Engineer: The binder covers a strand-and-loop face of its target, a transmembrane efflux protein from Actinomycetes, possibly just one domain of it.

The target sequence is: MLRGTVRARGGRPVEDARVTLLDAAGNVVDSLTTEADGSFRFVDLSSGEYTVIAAGYPPVATVLQVAGGGRTERDLLLGHED

The starting antibody Fv is: VH: QVQLVQSGAEVKKPGSSVKVSCKASGGSVSDFSISWVRQAPGQGLEWMGWILVRAGYTNYAQKFQGRVIITADESSNTAYMELNSLKSEDTAVYYCAKGFEEYDSSGRRTIYRIMDIWGQGTMVTVSS VL: DIVLTQTPLSLPVSLGDQASISCRSSQSLLQSNGDNALHWYLQKPGQSPKLLIYKGSNRYSGVPDRFSGSGSGTDFTLKISRVEAEDLGVYFCSQSLSESSQTFGAGTKLELK

The two are predicted to dock like this:
């Protein structure tokens, strides 16, 4: 499981932000929008390297490792104020 | 059925820029990944970069980093590739191509970097 | 820098022949999920490339079953069991192992003797 929160500069959560998940090859393997508290969650992931993208102008992307059966958390910080 | 239609052939001078358009029909460009690939006359294929349109996320091949800009305009359902500081070696046919999609039994969609639908190509000639 | 080496570069055939094209990668294309990030395209004269085989061995929709792909890791093969006139053109292998890189082999021209 990979989860986290999309936040604006200053730490406020961002609702309805598009979050896209890429595998190591850059294939889109899942996509969703954040909840009211800015949270997102991807389940049923194989272990490996992923890229998580919060859509924006510019988008924010981070690369991380997901362990099999583990819980991985990552917050995404958009580069603009709300 | 998804189709990609590219802008017409261009003749450019060295040092100038070109912007090639790739208009989608039969689907929304917002749902696609779009790659750009070029082919010099009599040569093989060279990947330039791609855009994941909905996310606004791009990656460029290292060779083109700093010279290529890939964008999309959702309102016109069109992707673009701009190549700056043109040289004679940039003479080629430029293709756009859509990422291949698969769906699982639950409706979960994968968009691959595998290119299944290609535009017709745009010849760009760079000469003095 | 992943280099794909195709052999042969030119493959003259008669219609009805079997054909075999090799693609060798400088690095393993086997992903942790078990998929090979290796694909095959055909470019007919005057046309855009068309997808034939993806992830090493999967035929794209509408591709005849006389085309088959095999191999894993660094060595891959495309086979055509009986060449037809519509199969003539240039075959490219391609790799998509990372999001920032995609490379192609130099191509194999399938042509009549």
């Amino acid at each position: 499981m990979l989860r986290g929160t999309v936040r604006a500069r200053g730490g406020r959560p961002v609702e309805d932000a598009r979050v896209t998940l890429l595998d190591a090859a850059g294939n889109v393997v899942d996509s969703l929008t954040t909840e009211a508290d800015g949270s997102f969650r991807f389940v049923d992931l194989s272990s490996g390297e992923y890229t998580v993208i919060a859509a924006g102008y510019p988008p924010v992307a981070t690369v991380l490792q997901v362990a099999g059966g583990g819980r991985t958390e990552r917050d995404l910080l958009l580069g603009h104020e709300d | 059925q998804v189709q990609l239609v590219q802008s017409g052939a261009e003749v450019k001078k060295p040092g100038s820029s070109v912007k090639v358009s790739c208009k989608a029909s039969g689907g929304s460009v917002s749902d696609f990944s779009i790659s750009w690939v070029r082919q010099a006359p009599g040569q093989g294929l060279e990947w330039m970069g791609w855009i994941l349109v909905r996310a606004g996320y791009t990656n460029y091949a290292q060779k083109f980093q700093g010279r290529v800009i890939i964008t999309a305009d959702e309102s016109s359902n069109t992707a673009y590739m701009e190549l700056n500081s043109l040289k004679s070696e940039d003479t080629a046919v430029y293709y756009c191509a859509k990422g291949f999609e698969e769906y699982d039994s639950s409706g979960r969609r994968t968009i691959y970097r595998i290119m299944d639908i290609w535009g017709q190509g745009t010849m760009v000639t760079v000469s003095s | 820098d992943i280099v794909l080496t195709q052999t042969p570069l030119s493959l003259p055939v008669s219609l009805g022949d079997q054909a075999s094209i090799s693609c060798r990668s400088s690095q393993s294309l086997l992903q942790s999920n078990g998929d090979n990030a290796l694909h095959w395209y055909l470019q007919k004269p005057g046309q855009s490339p068309k997808l034939l085989i993806y992830k090493g061995s999967n035929r794209y929709s509408g591709v005849p079953d006389r085309f088959s792909g095999s191999g894993s890791g660094t060595d891959f093969t495309l086979k055509i069991s009986r060449v037809e006139a519509e199969d003539l053109g240039v075959y490219f292998c391609s790799q998509s192992l990372s999001e920032s890189s995609q490379t192609f082999g130099a191509g194999t021209k399938l042509e009549l003797k």

What holds them together?

Analyst: Mainly heavy-chain CDR-H2, on a hydrophobic patch around target L22 and I53, and CDR-H3, running along target A25 to D30. Every structure and outcome here is a computed prediction, with no experiment behind it. Numbering is sequential along each chain, and residues without a chain label are the target's.

Engineer: The first step combines heavy-chain Y57F, R109W and I111S. The tyrosine rests on L22, I53 and A61, the arginine grazes V28 and V29, and the isoleucine lies against V28, with a hydrogen bond between their backbones. Is the interaction likely to be reinforced?

Analyst: No, likely severely undermined. No reliable pose emerges. Serine may cover V28 poorly, but the swaps can't be separated.

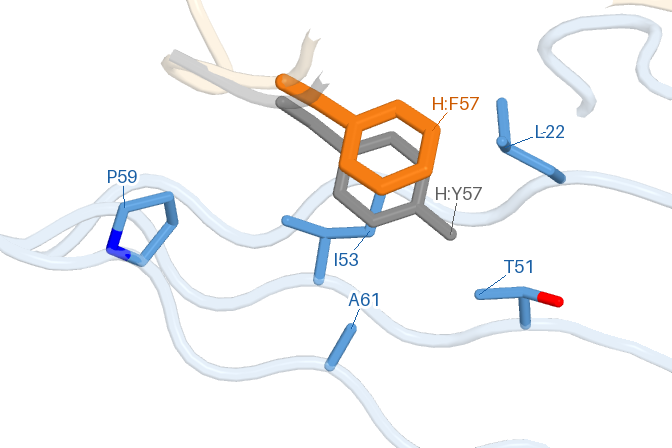
Heavy-chain Y57F near L22, I53 and A61, with the old side chain gray, the new one orange and target residues blue. In every panel, a dashed line is a polar contact in that particular model; only those that persist from model to model count as bonds in the text.

Engineer: Heavy-chain R54 sits against the like-charged R18, and heavy-chain Y112 against N27. Would R54L with Y112N help or hurt?

Analyst: Neither, really, in the prediction. Leucine keeps the R18 contact without the repulsion, but asparagine only skims N27, and heavy-chain R113 loses its hydrogen bond there. Gains and losses may cancel.

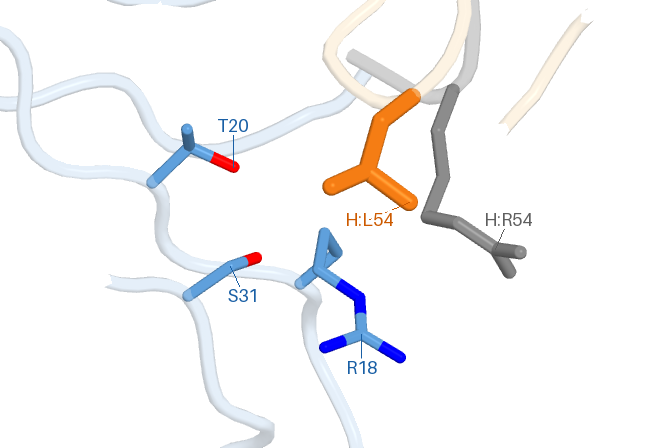
Heavy-chain R54L beside R18, T20 and S31.

Engineer: Next come heavy-chain T110S and I111G with light-chain E99F. The threonine brushes N27 through V29, the isoleucine covers V28, and the glutamate hydrogen-bonds to T51. Does this variant enhance binding?

Analyst: No, it sharply reduces predicted binding, and its placement is uncertain. Glycine has no side chain to cover V28, and phenylalanine's ring cannot replace the T51 bond, so either could contribute.

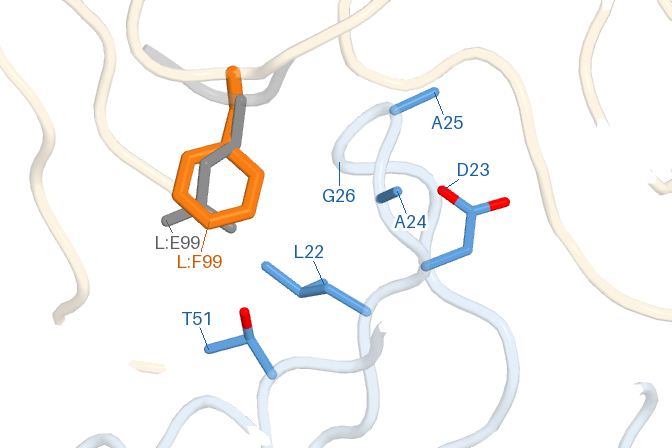
Light-chain E99F near L22, G26 and T51.

Engineer: Is the interaction likely to be reinforced by heavy-chain Y57P and T110V with light-chain S32P? The tyrosine covers the L22 patch, while the threonine and serine lightly touch N27 through V29 and S47, respectively.

Analyst: No, likely badly undermined, with no trustworthy pose. The prolines could distort their loops, besides costing an aromatic ring.

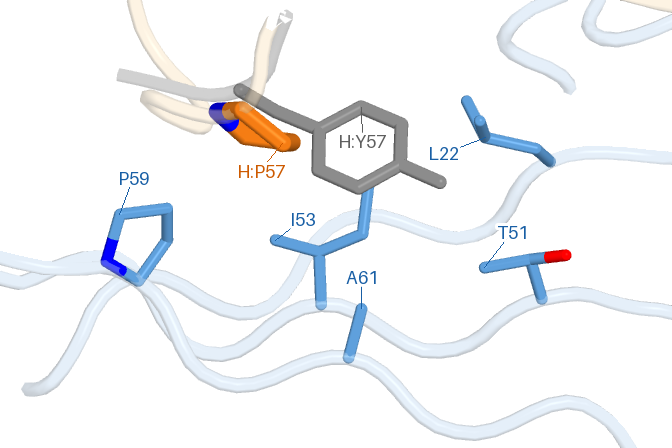
Heavy-chain Y57P laid onto the earlier pose, near L22, I53 and A61.

Engineer: Would heavy-chain Y112S and R113Y with light-chain E99F help or hurt? The old residues meet N27, A25 through N27, and T51, respectively.

Analyst: Hurt, greatly, by the prediction. The complex is too uncertain to read. The arginine's bond to the A25 backbone and the glutamate's to T51 are both at stake, which may explain it.

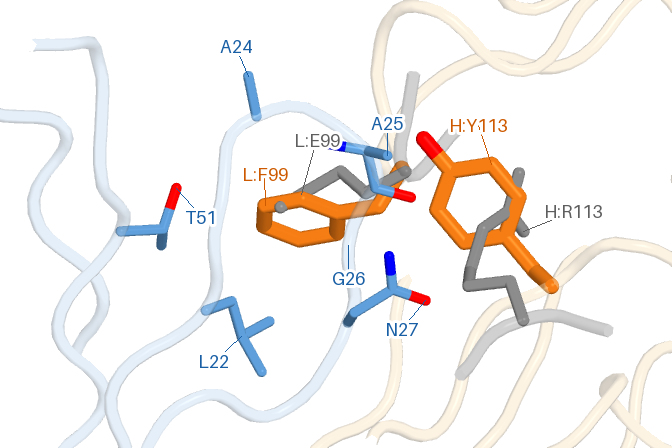
Light-chain E99F and heavy-chain R113Y near A25, G26, N27 and T51.

Engineer: Heavy-chain R109 grazes V28 and V29, heavy-chain I111 covers V28, and light-chain S96 brushes A25. Does swapping them as R109F, I111T and S96T enhance binding?

Analyst: No, predicted binding falls steeply, without a dependable pose. Polar threonine may suit V28 poorly, though it isn't tested alone.

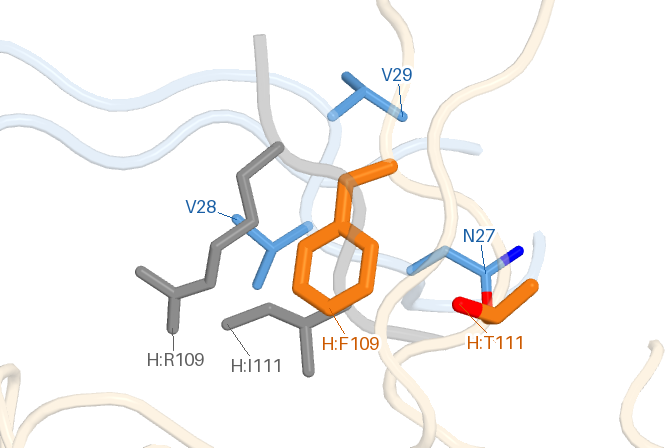
Heavy-chain R109F and I111T laid onto the earlier pose, beside N27, V28 and V29.

Engineer: Is the interaction likely to be reinforced by heavy-chain Y57I and I111Y, at the contacts with the L22 patch and V28?

Analyst: No, likely heavily undermined, and again no pose is convincing. Both sites stay largely hydrophobic, so shape probably matters too.

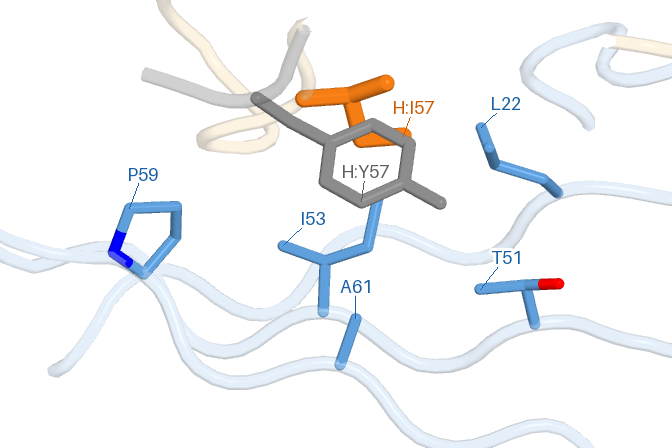
Heavy-chain Y57I laid onto the earlier pose, near L22, I53 and A61.

Engineer: Would light-chain E99Q alone help or hurt, where the glutamate bonds to T51?

Analyst: Help, the prediction says, and it becomes the incumbent. Glutamine keeps that bond and adds contact with G26. A neutral amide is probably easier to bury here than a charge.

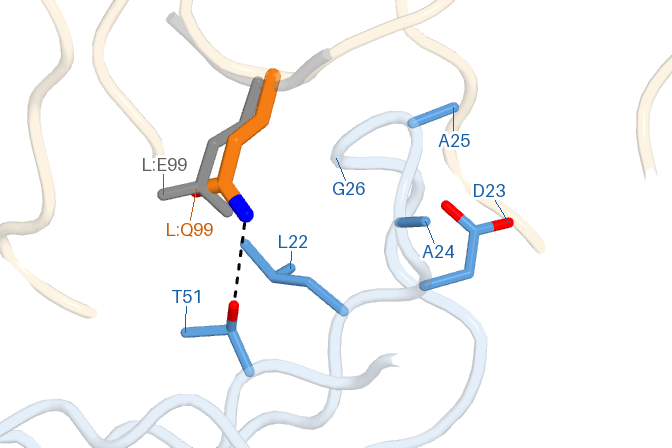
Light-chain E99Q near G26 and T51.

Engineer: Does heavy-chain Y57Q enhance binding, replacing the ring on L22, I53 and A61?

Analyst: No, it greatly reduces predicted binding. Glutamine retains only I53, and new contacts from heavy-chain A55 to T20 and I53 don't compensate. This lone swap suggests the patch needs a broad ring to cover it.

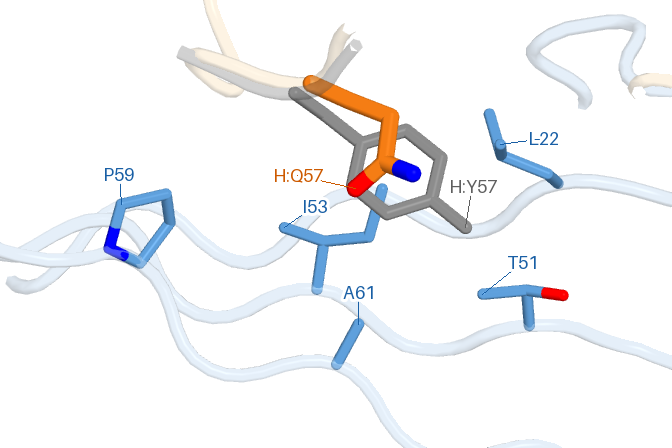
Heavy-chain Y57Q near L22, I53 and A61.

Engineer: Light-chain L97 just brushes A24 and A25. Is the interaction likely to be reinforced by L97Y?

Analyst: No, likely left as is. Tyrosine makes the same faint contact, so the position seems peripheral. The incumbent stays.

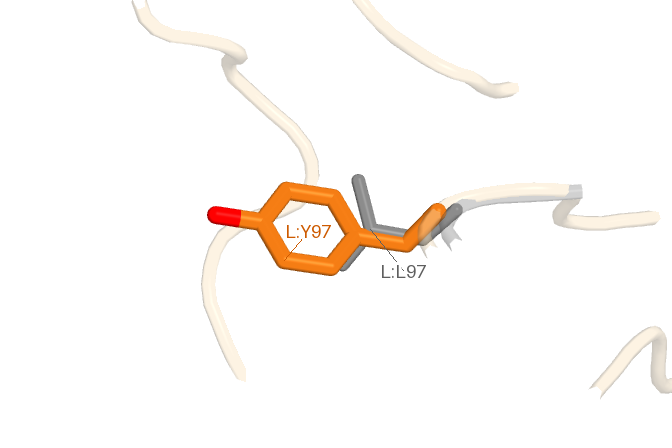
Light-chain L97Y, with no target residue close enough to draw.

Engineer: Would heavy-chain R54M, T110W and I114D help or hurt? The arginine faces R18, the threonine skims N27 and V28, and the isoleucine has no steady contact.

Analyst: Help, as modelled, and all three enter the incumbent. Tryptophan settles on N27 and V29, methionine removes the like-charge pairing, and aspartate makes no steady contact. Heavy-chain W50, A55 and R108 gain contacts with G26, I53 and V29, respectively, while heavy-chain R113 leaves G26. Broader coverage and less repulsion are plausible reasons, but no swap is isolated.

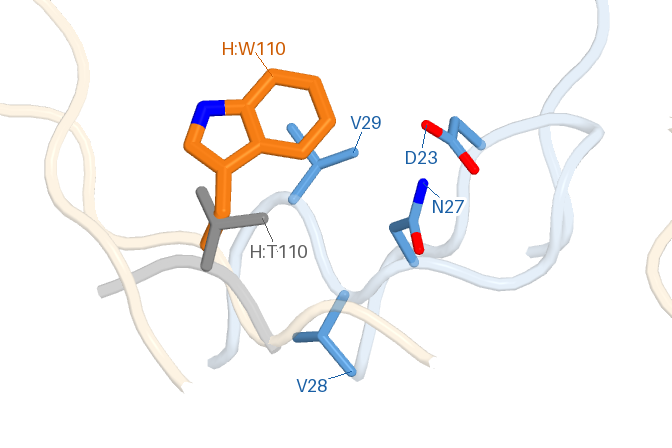
Heavy-chain T110W beside N27, V28 and V29.

Engineer: Light-chain Q102 has no steady target contact. Does Q102R enhance binding?

Analyst: No, it reduces predicted binding. Arginine makes no steady contact either. Heavy-chain W110 loses N27 while heavy-chain W50 gains L22, so the effect may be indirect.

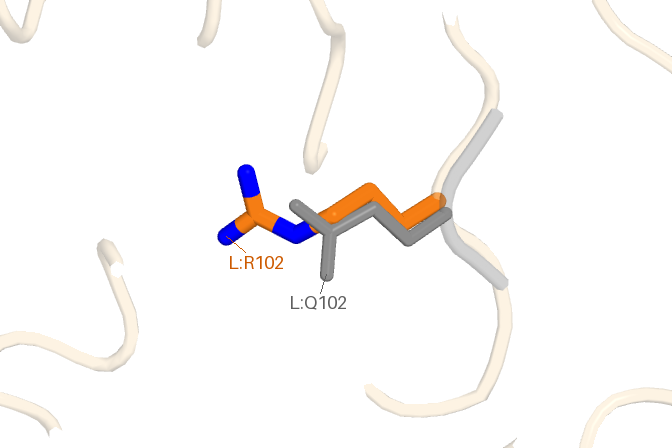
Light-chain Q102R, with no target residue near enough to show.

Engineer: Is the interaction likely to be reinforced by light-chain Q31N, where the glutamine grazes A25?

Analyst: No, likely left as is, and the incumbent stands. The shorter asparagine loses that touch, which apparently contributes little.

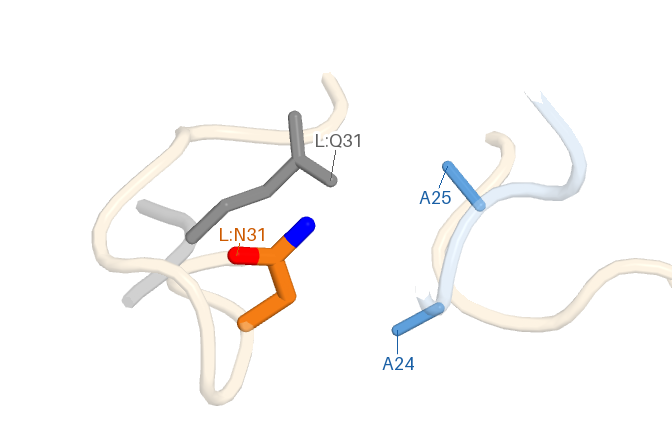
Light-chain Q31N near A24 and A25.

Engineer: Would heavy-chain G56I and Y112N with light-chain Q99L help or hurt? The glycine skims P59, the tyrosine rests on N27, and the glutamine now bonds to T51 and, backbone to backbone, A24.

Analyst: Hurt, in the prediction. Isoleucine reaches the target's own Y57, and leucine contacts L22, G26 and T51, but both of the glutamine's bonds vanish. Asparagine hardly meets N27, and heavy-chain R108 loses V29 and a bond to the D44 backbone. The added packing seemingly can't repay those losses.

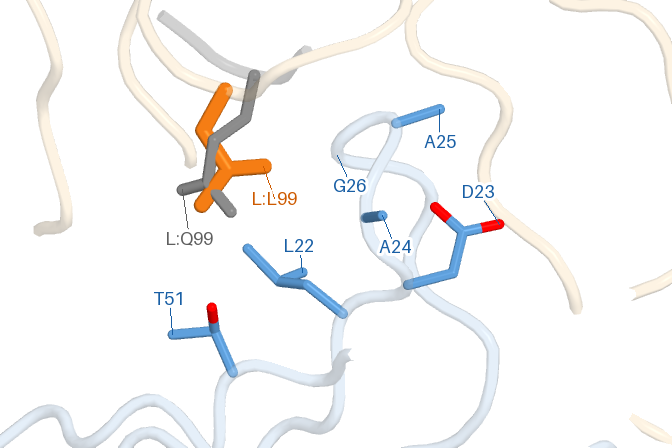
Light-chain Q99L near L22, A24, G26 and T51.

Engineer: Heavy-chain R108 touches V29 and bonds to the V43 and D44 backbone, heavy-chain W110 covers N27 and V29, and heavy-chain I111 holds V28. Does swapping them as R108S, W110H and I111V enhance binding?

Analyst: No, predicted binding drops sharply. Serine makes no steady contact and histidine keeps only V29, while valine preserves the V28 contacts. Losing the arginine's reach and the larger ring seems the likeliest cause.

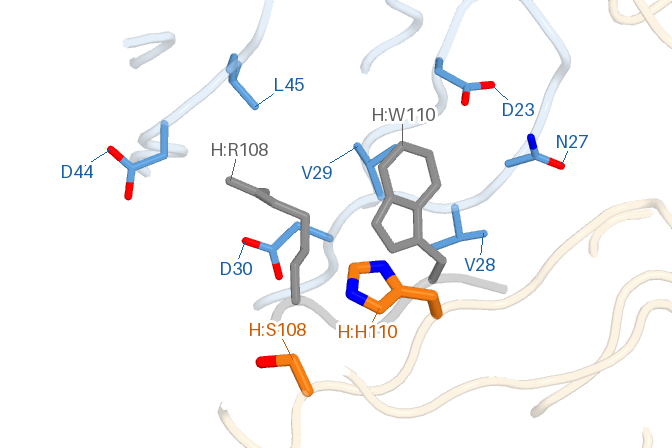
Heavy-chain W110H and R108S near N27, V29, D30 and D44.

Engineer: Is the interaction likely to be reinforced by heavy-chain V53P and I111L? The valine has no steady contact, and the isoleucine holds V28.

Analyst: Yes, likely reinforced, and both join the incumbent. Leucine keeps the packing and backbone bond at V28, and proline has no steady contact. The contacts don't explain the gain, though a stiffer CDR-H2 or a snugger leucine could.

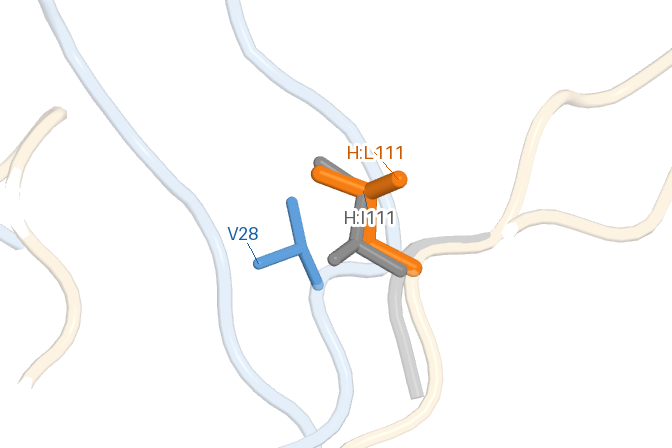
Heavy-chain I111L beside V28.

Engineer: Would heavy-chain Y57Q and Y112Q with light-chain S98N help or hurt? The tyrosines cover the L22 patch and N27, and the serine brushes A24 and A25.

Analyst: Hurt, considerably, as computed. Heavy-chain Q57 keeps only I53, heavy-chain Q112 just skims N27, and the asparagine remains marginal. The earlier result for Y57Q alone suggests it could account for much of this.

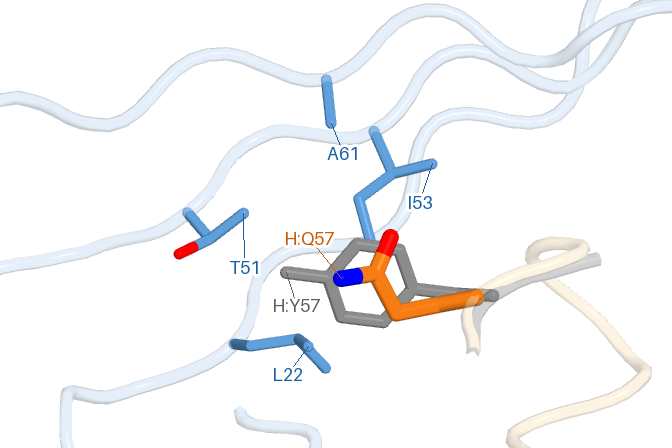
Heavy-chain Y57Q near L22, I53 and A61.

Engineer: Which design comes out best?

Analyst: The incumbent, carrying heavy-chain V53P, R54M, T110W, I111L and I114D with light-chain E99Q. It is predicted to bind far better than the start, in a confidently modelled pose.

Its sequence is: VH: QVQLVQSGAEVKKPGSSVKVSCKASGGSVSDFSISWVRQAPGQGLEWMGWILPMAGYTNYAQKFQGRVIITADESSNTAYMELNSLKSEDTAVYYCAKGFEEYDSSGRRWLYRDMDIWGQGTMVTVSS VL: DIVLTQTPLSLPVSLGDQASISCRSSQSLLQSNGDNALHWYLQKPGQSPKLLIYKGSNRYSGVPDRFSGSGSGTDFTLKISRVEAEDLGVYFCSQSLSQSSQTFGAGTKLELK

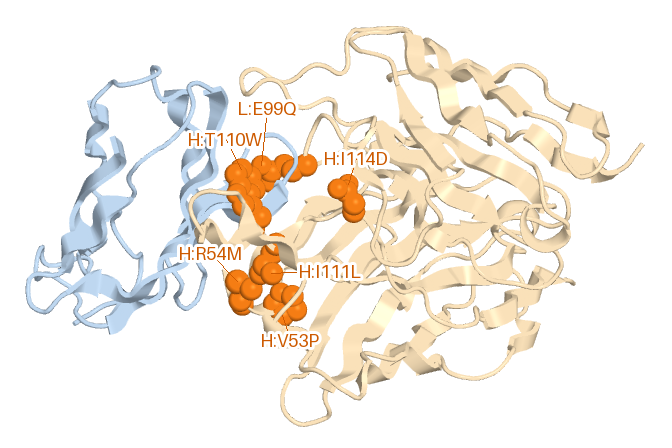
The final complex, with the target pale blue, the binder pale orange and side chains that differ from the start as orange spheres.

Engineer: So what does this target want from a binder?

Analyst: The predictions favor tyrosine at heavy-chain 57 over L22, I53 and A61, and a neutral hydrogen-bonding amide at light-chain 99 beside T51. These have the clearest single-swap support.

Combined swaps suggest the rest. Heavy-chain 111 suits a medium aliphatic residue such as leucine, its backbone paired with V28, and heavy-chain 110 a large aromatic over N27 and V29. Heavy-chain Y112 adds cover at N27. Heavy-chain R108 reaches the V43 and D44 backbone and forms a salt bridge with D30 in the final model, while heavy-chain R113 bonds to the A25 backbone.

The predictions disfavor glutamine at heavy-chain 57 and arginine at light-chain 102. Less certainly, they argue against small, polar or aromatic residues at heavy-chain 111, shortening heavy-chain R108, and trading the T51 hydrogen bond for hydrophobic bulk.